Engineer: The target is a pertactin central region domain-containing protein from Bacillota, possibly just one domain of it. Our binder is a 63-residue minibinder.

Target sequence: MIYQSMSGDAEQGKSHFSMQGGSLTGHAGDLIYVTNTSCDIVLDKVQLVQDDAAKNLLLVAGNSAVRGWGTAGKNGGTADVTLKDMTLQGNLTVDTVSRMTLTLAGHTKLDGTIRIVENAEKGKAVPENAVVTLKAGSTWNLTDDASVTSLTVEPGAAVNRNGHRITLADGTEWNG

Starting binder: MKFIIEYYIEDYYYEIVIDRTPEEVAKMIKELSKDSYYMRIRYIVDGKEYEKELYINENDDIN

Here is the predicted structure of the unmutated complex.
């Protein structure tokens, strides 16, 4: 799913997407791509299937000229995402001109990484743009180094670093 | 009720498989139509498969 505004209506409102049960399958693209808009996404017991392991489960990023619209270095996305009772394999990426607030809830297990990447055109960096919360019962199993601006881990949640590092907003490493 | 929703956004193809009421699925379709220009919705009632196609543009409002 690509979640974007193509008409310039992005500033007029938010999109809201919720899905309970079932599956969402993507072919060749990022599974959920938030650009040039604000959205709230709530997935509960959804199977996410991505045919291309090189693509993100979630990408929150400014678009590029490659898509034929938008302005390079701008058009950041803003996403408030809750994933509940899901088992996930894949990565979540937010760029420096975008904001992601991510909550892993229930018994959600993420096998993957979460990272901030610089927008290719640099743009204006959004402070505190990758806010991650693991609610009790959820688990994050890192598959690579990660970067987020803040990480909150509730009692009863787990972060298994598997030899990888989590870098925080101030450049320090999260250590438990 | 099981629905299969196939849809395109730009050059990318997506599929949702979900067991929900027609009313819940209609709300999902409305949100997807903000970015998708074509959907094919398939569902099975009493063992028979039905199919509906939707062609969406900015001037086609859904009631």

Where does it sit?

Analyst: All structures and outcomes here come from computation rather than measurement. The binder's second strand pairs with the target's backbone at Ser23, Thr25 and His27, while its helix lies against the target's Tyr3, His16 and Phe17.

Engineer: The first step combines Y13D and I18Q. In the binder's second strand, Tyr13 pairs with and rests on the target's His27, and Ile18 touches its Met19. Would this variant be preferred?

Analyst: No, the starting design is predicted to bind far better and remains our template. The variant has no reliable pose. Both substitutions replace packing surface with polar groups, so either could be responsible.

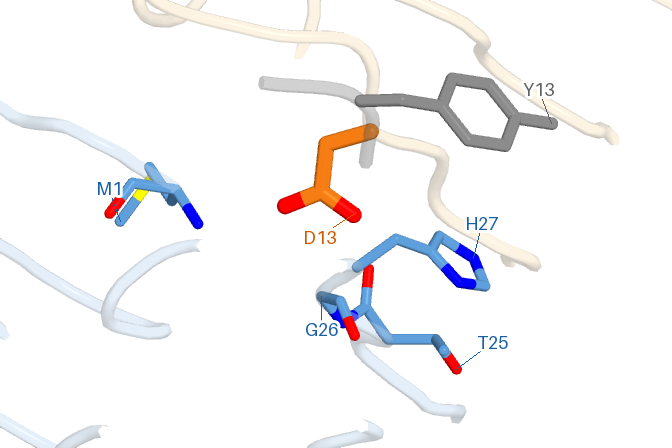
Y13D laid onto the earlier pose near target Thr25, Gly26 and His27, with the old side chain gray, the new orange and the target blue. Only one of the repeated predictions is pictured each time, with dashes for its possible hydrogen bonds; a bond that most other predictions lack is treated as absent in the text.

Engineer: How do R20Y and L32F change binding? The binder's Arg20 touches the target's Gln20 and hydrogen-bonds to its backbone; Leu32, in the helix, meets target Phe17.

Analyst: They leave predicted binding about as is, so the template stays. Tyr20 keeps the hydrogen bond and Phe32 still meets Phe17, though binder Met28 loses target Met19. The rings seem to preserve old roles without adding any.

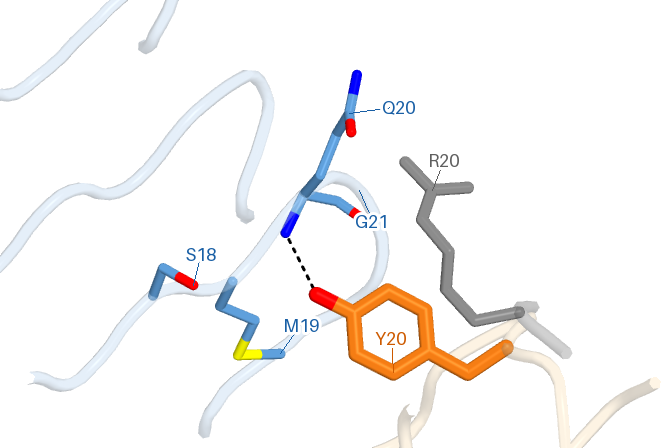
R20Y beside target Met19, Gln20 and Gly21.

Engineer: The binder's Tyr14 nestles against target Met1, Gly26 and Leu31 and hydrogen-bonds to the Asp30 backbone. Which way does Y14F shift affinity?

Analyst: Sharply downward in the prediction, with no dependable pose. Only the hydroxyl is removed, which suggests its hydrogen bond helps anchor the ring.

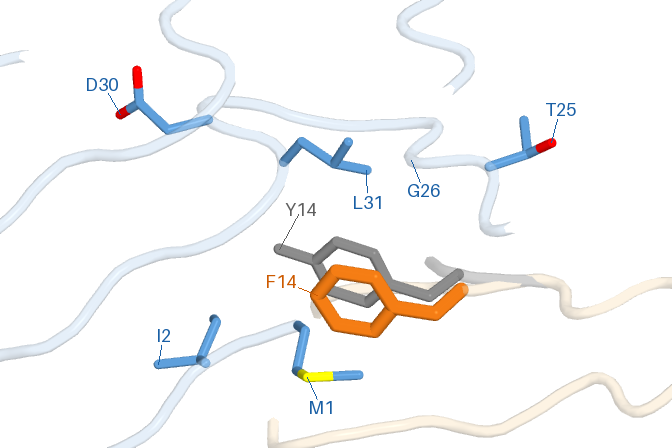
Y14F among target Met1, Gly26, Asp30 and Leu31.

Engineer: Characterise I16V with E31V. The binder's Ile16 sits on target Met19 and Leu24, while its helical Glu31 hydrogen-bonds to target Tyr3 and touches His16.

Analyst: Very unfavourable: predicted binding suffers and the placement is uncertain. Valine shortens a hydrophobic contact at 16, and at 31 it cannot make the side-chain hydrogen bond. Their shares cannot be separated.

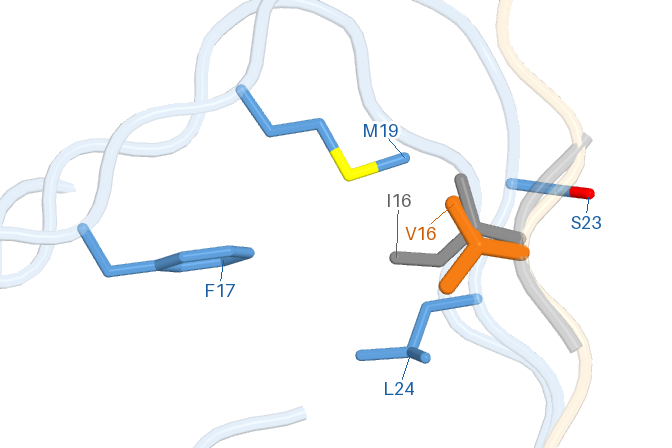
I16V near target Phe17, Met19 and Leu24.

Engineer: Would I16Q alone, at that same contact with Met19 and Leu24, disrupt binding?

Analyst: Yes, severely, in the model, and again no convincing pose emerges. A polar amide probably suits this greasy patch poorly.

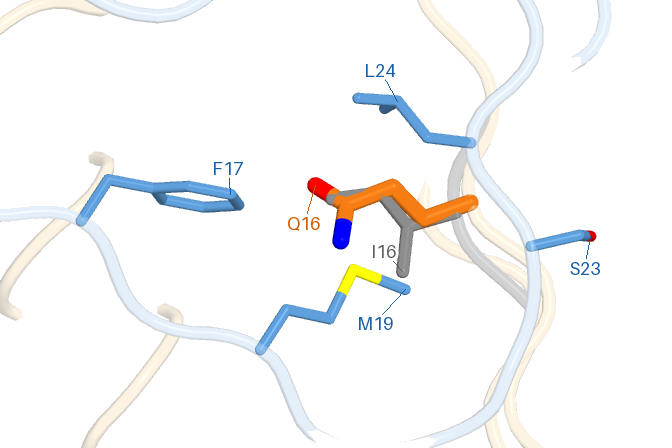
I16Q facing target Phe17, Met19 and Leu24.

Engineer: R20E reverses the charge of the binder arginine that bonds to target Gln20. How is the favourability of binding affected?

Analyst: It is predicted to go up, and this becomes the template. Yet Glu20 only grazes Gln20, and binder Met28 loses target Met19. The contacts don't explain the gain, though the arginine's hydrogen bond appears dispensable.

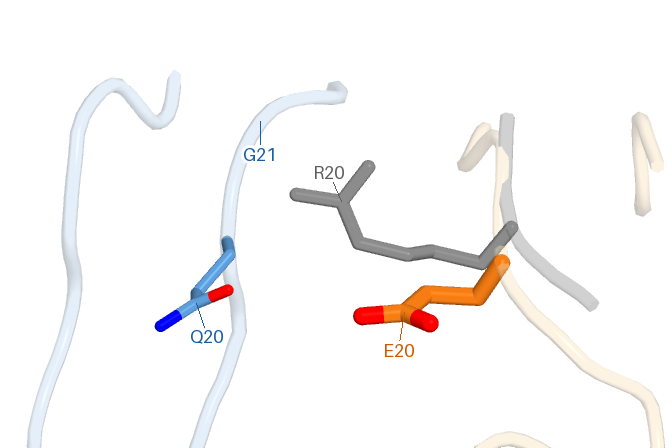
R20E next to target Gln20 and Gly21.

Engineer: In the binder's first strand, Tyr7 touches target Met1 and Ile9 touches target Ile2. Would Y7F with I9V be preferred over the template?

Analyst: Yes, it is predicted to bind better, and both substitutions join R20E in the template. Each retains its partner, and binder Ile16 now also reaches target Phe17. Slightly smaller nonpolar side chains may let the surfaces settle together, but neither earns the credit alone.

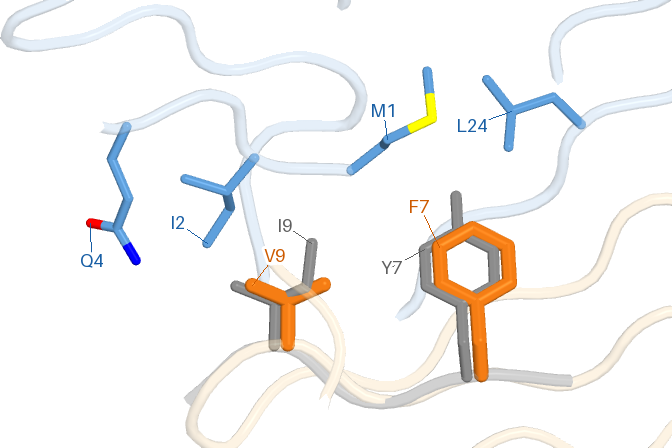
I9V and Y7F with target Met1, Ile2, Gln4 and Leu24.

Engineer: What does V9N do, where the binder's valine now rests on target Ile2?

Analyst: It erodes predicted binding. Asn9 still touches Ile2, but binder Ile16 loses target Phe17. An amide is probably a poorer neighbour for isoleucine than a branched hydrocarbon is.

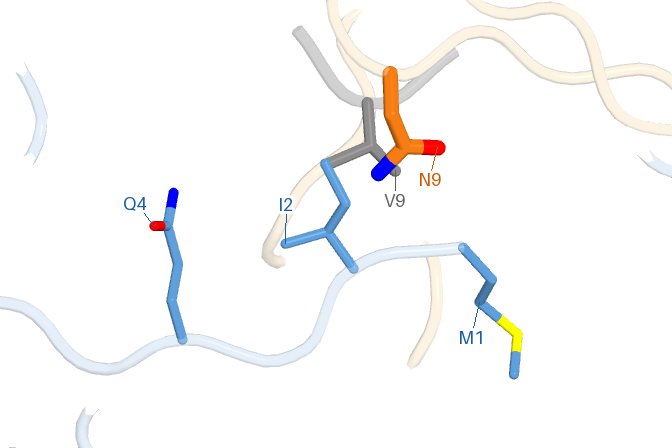
V9N beside target Met1, Ile2 and Gln4.

Engineer: The binder's Phe7 lies on target Met1, and its loop residue Glu10 bonds to target Gln4 and forms a salt bridge with Arg67. Where do F7K and E10H send affinity?

Analyst: Steeply downward, by prediction. The pose shifts, Lys7 hardly reaches Met1, and His10 leans on target Trp69 instead of its former partners. Binder Asp35 also loses its bond to the Gln4 backbone. Losing the ring, the salt bridge or both could account for it.

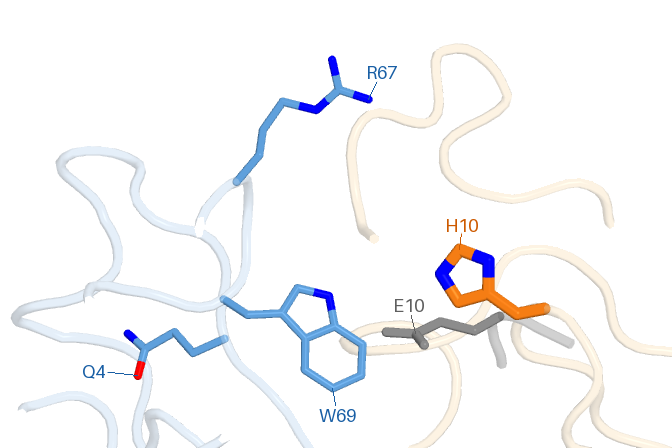
E10H near target Gln4, Arg67 and Trp69.

Engineer: Characterise F7L with Y12R. One replaces the ring on target Met1, the other a second-strand tyrosine covering target Ala28 and Gly29.

Analyst: Strongly unfavourable for computed binding. Leu7 has no lasting contact, Arg12 keeps only Ala28, and binder residues 16, 31 and 35 each lose an interaction. Flat rings may cover these surfaces better, though neither substitution is isolated.

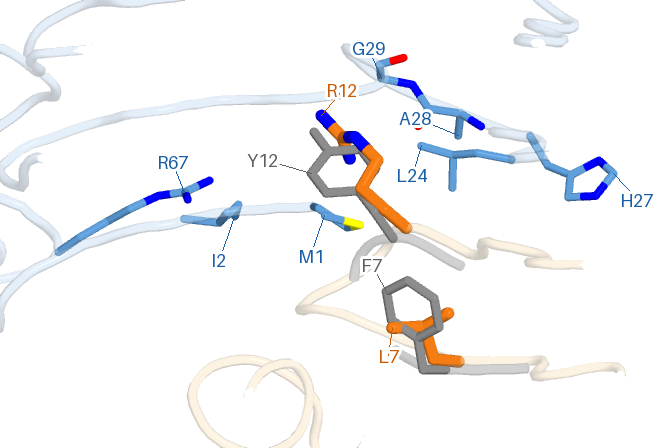
Y12R and F7L near target Met1, Ala28, Gly29 and Arg67.

Engineer: The binder's Ile16 now spans target Phe17, Met19 and Leu24. Would I16L disrupt binding?

Analyst: Yes, the predicted loss is large. Leu16 keeps Met19 and Leu24 but misses Phe17, and binder Ile18, Glu31 and Leu32 lose contacts too. Leucine is just as large and nonpolar, so shape seems to matter. Taken with the valine and glutamine variants, this suggests the site wants isoleucine's length and branching together.

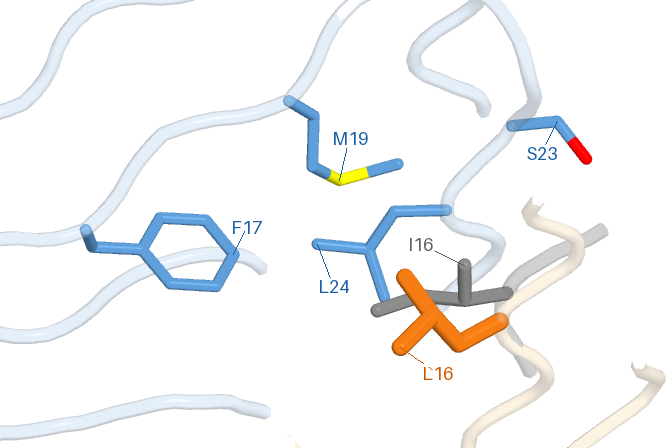
I16L against target Phe17, Met19 and Leu24.

Engineer: The binder's Glu15 pairs with target Thr25 through its backbone, and Ile18 rests on Met19. How do E15M and I18F affect the favourability of binding?

Analyst: It falls greatly in the model, and the binder adopts a different pose. Met15 pairs with target Leu31 and Tyr33, while Phe18 meets target Thr35 and Trp69. The added hydrophobic surface may encourage another docking arrangement at the expense of the original pairing.

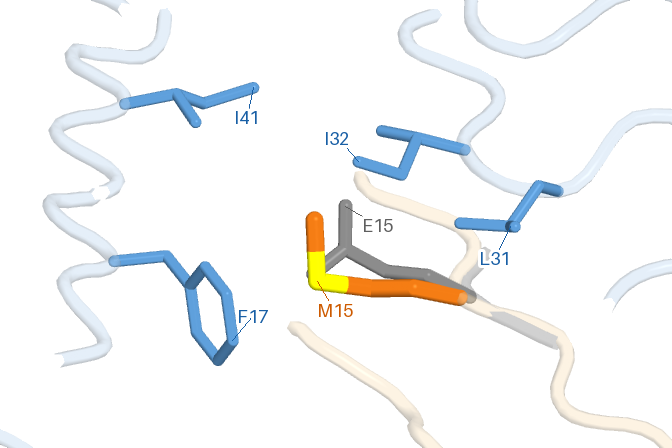
E15M, with the old binder laid onto the new pose, near target Phe17, Leu31, Ile32 and Ile41.

Engineer: Would Y14F with E31D be preferred? In this template, binder Tyr14 bonds to the backbone of target Met1 and Asp30, and Glu31 to that of His16.

Analyst: No, the template is predicted to bind better. Phe14 retains the ring's packing but neither hydrogen bond, and the shorter Asp31 only brushes target Tyr3, His16 and Phe17. The drop is milder than with Y14F earlier, so here the hydroxyl seems unnecessary for docking, although it probably helps.

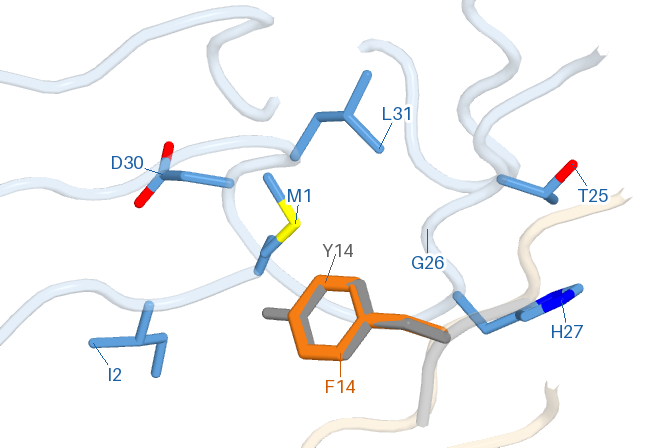
Y14F amid target Met1, Gly26, Asp30 and Leu31.

Engineer: The binder's Ile4, in the first strand, has no stable contact with the target. How does I4F change binding?

Analyst: Predicted binding stays about the same, so the template stands. Phe4 is also out of reach, which likely explains it. Binder Glu15 gains a hydrogen bond to target His27 without evident benefit.

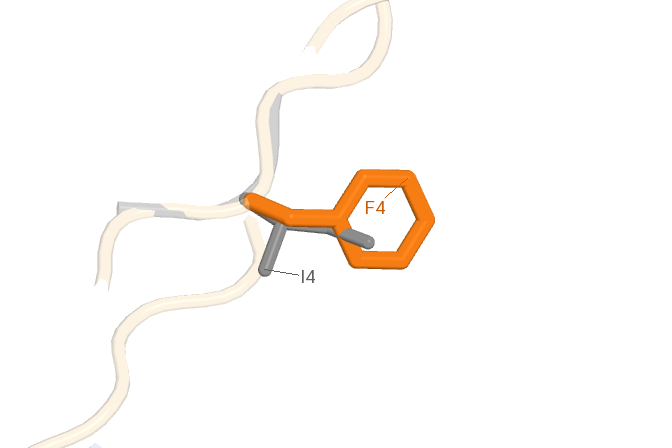
I4F, with no target residue close enough to draw.

Engineer: And which direction for D61N, in a binder loop that makes no consistent contact with the target?

Analyst: Neither; predicted affinity is essentially unchanged, and we keep the template. Asn61 stays clear of the target too, so this charge probably matters little.

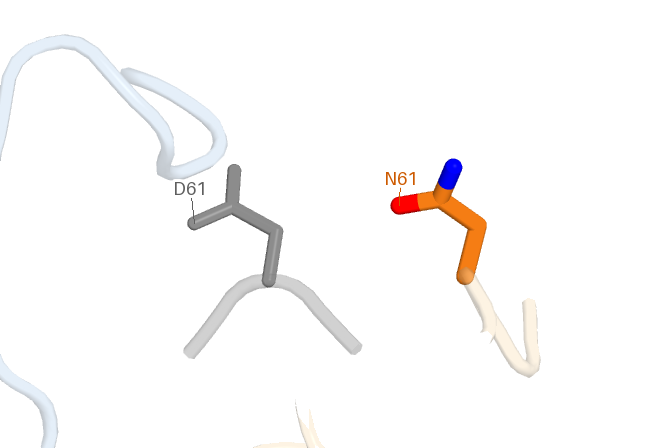
D61N, with the old binder laid onto the new pose and no target residue close enough to draw.

Engineer: Characterise E31L with L32V in the helix. Binder Glu31 touches and bonds to target His16, while Leu32 contacts target Met1 and Phe17.

Analyst: Highly unfavourable, as modelled. Leu31 meets target Tyr3 and Phe17 but loses the hydrogen bond, Val32 reaches only Met1, and binder Ile16 loses Phe17. The new packing apparently cannot compensate, and valine's weaker liking for helices may contribute.

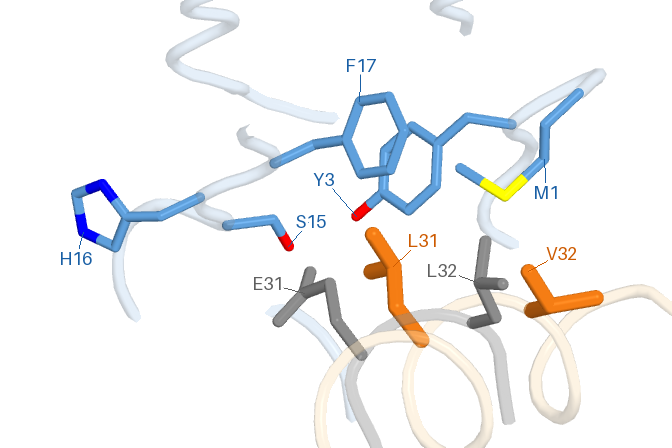
E31L and L32V near target Met1, Tyr3, His16 and Phe17.

Engineer: Would I18M disrupt binding, where the binder's isoleucine leans on target Met19?

Analyst: Yes, predicted binding weakens. Met18 makes no steady contact, and binder Ile16, Glu31 and Leu32 each lose one, despite gains at Val9 and Met28. Flexible methionine may hold this end of the strand less firmly than branched isoleucine.

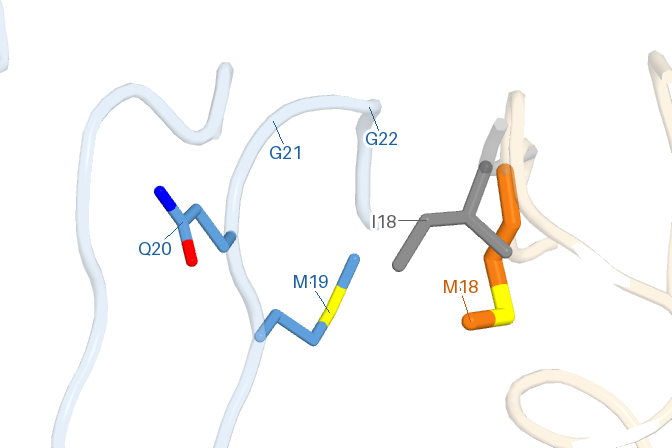
I18M beside target Met19, Gln20, Gly21 and Gly22.

Engineer: Which design comes out best overall?

Analyst: The one carrying Y7F, I9V and R20E. It has a confidently modelled interface and is predicted to bind far better than the start.

Final binder: MKFIIEFYVEDYYYEIVIDETPEEVAKMIKELSKDSYYMRIRYIVDGKEYEKELYINENDDIN

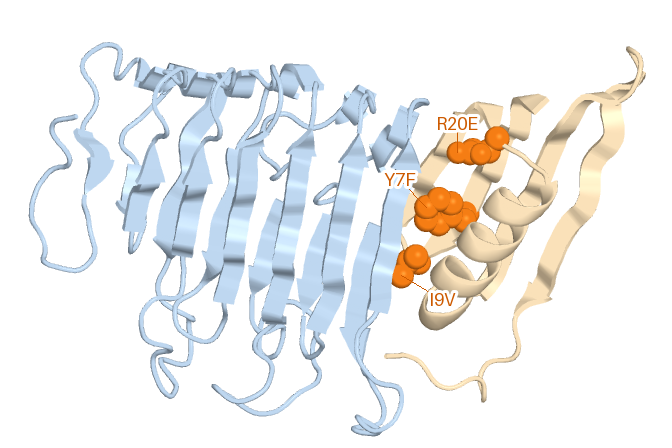
The final complex, with the target pale blue, the binder pale orange and side chains that differ from the start as orange spheres.

Engineer: So what does this target want from a binder?

Analyst: The predictions favour a strand whose residues 13, 15 and 17 pair with target His27, Thr25 and Ser23. Along it, they favour tyrosine at 14, with its hydroxyl on the target's backbone, and isoleucines at 16 and 18 over the patch of target Phe17, Met19 and Leu24. Phenylalanine at 7 and valine at 9 suit target Met1 and Ile2, and glutamate at 20 is preferred to arginine.

With less certainty, since these changed only in pairs, they favour keeping the binder's Glu10 for target Arg67, tyrosines at 12 and 13, Glu31 for target His16, and a large nonpolar residue at 32. They weigh against polar side chains at 9 and 16, and even against conservative swaps at 14, 16 and 18.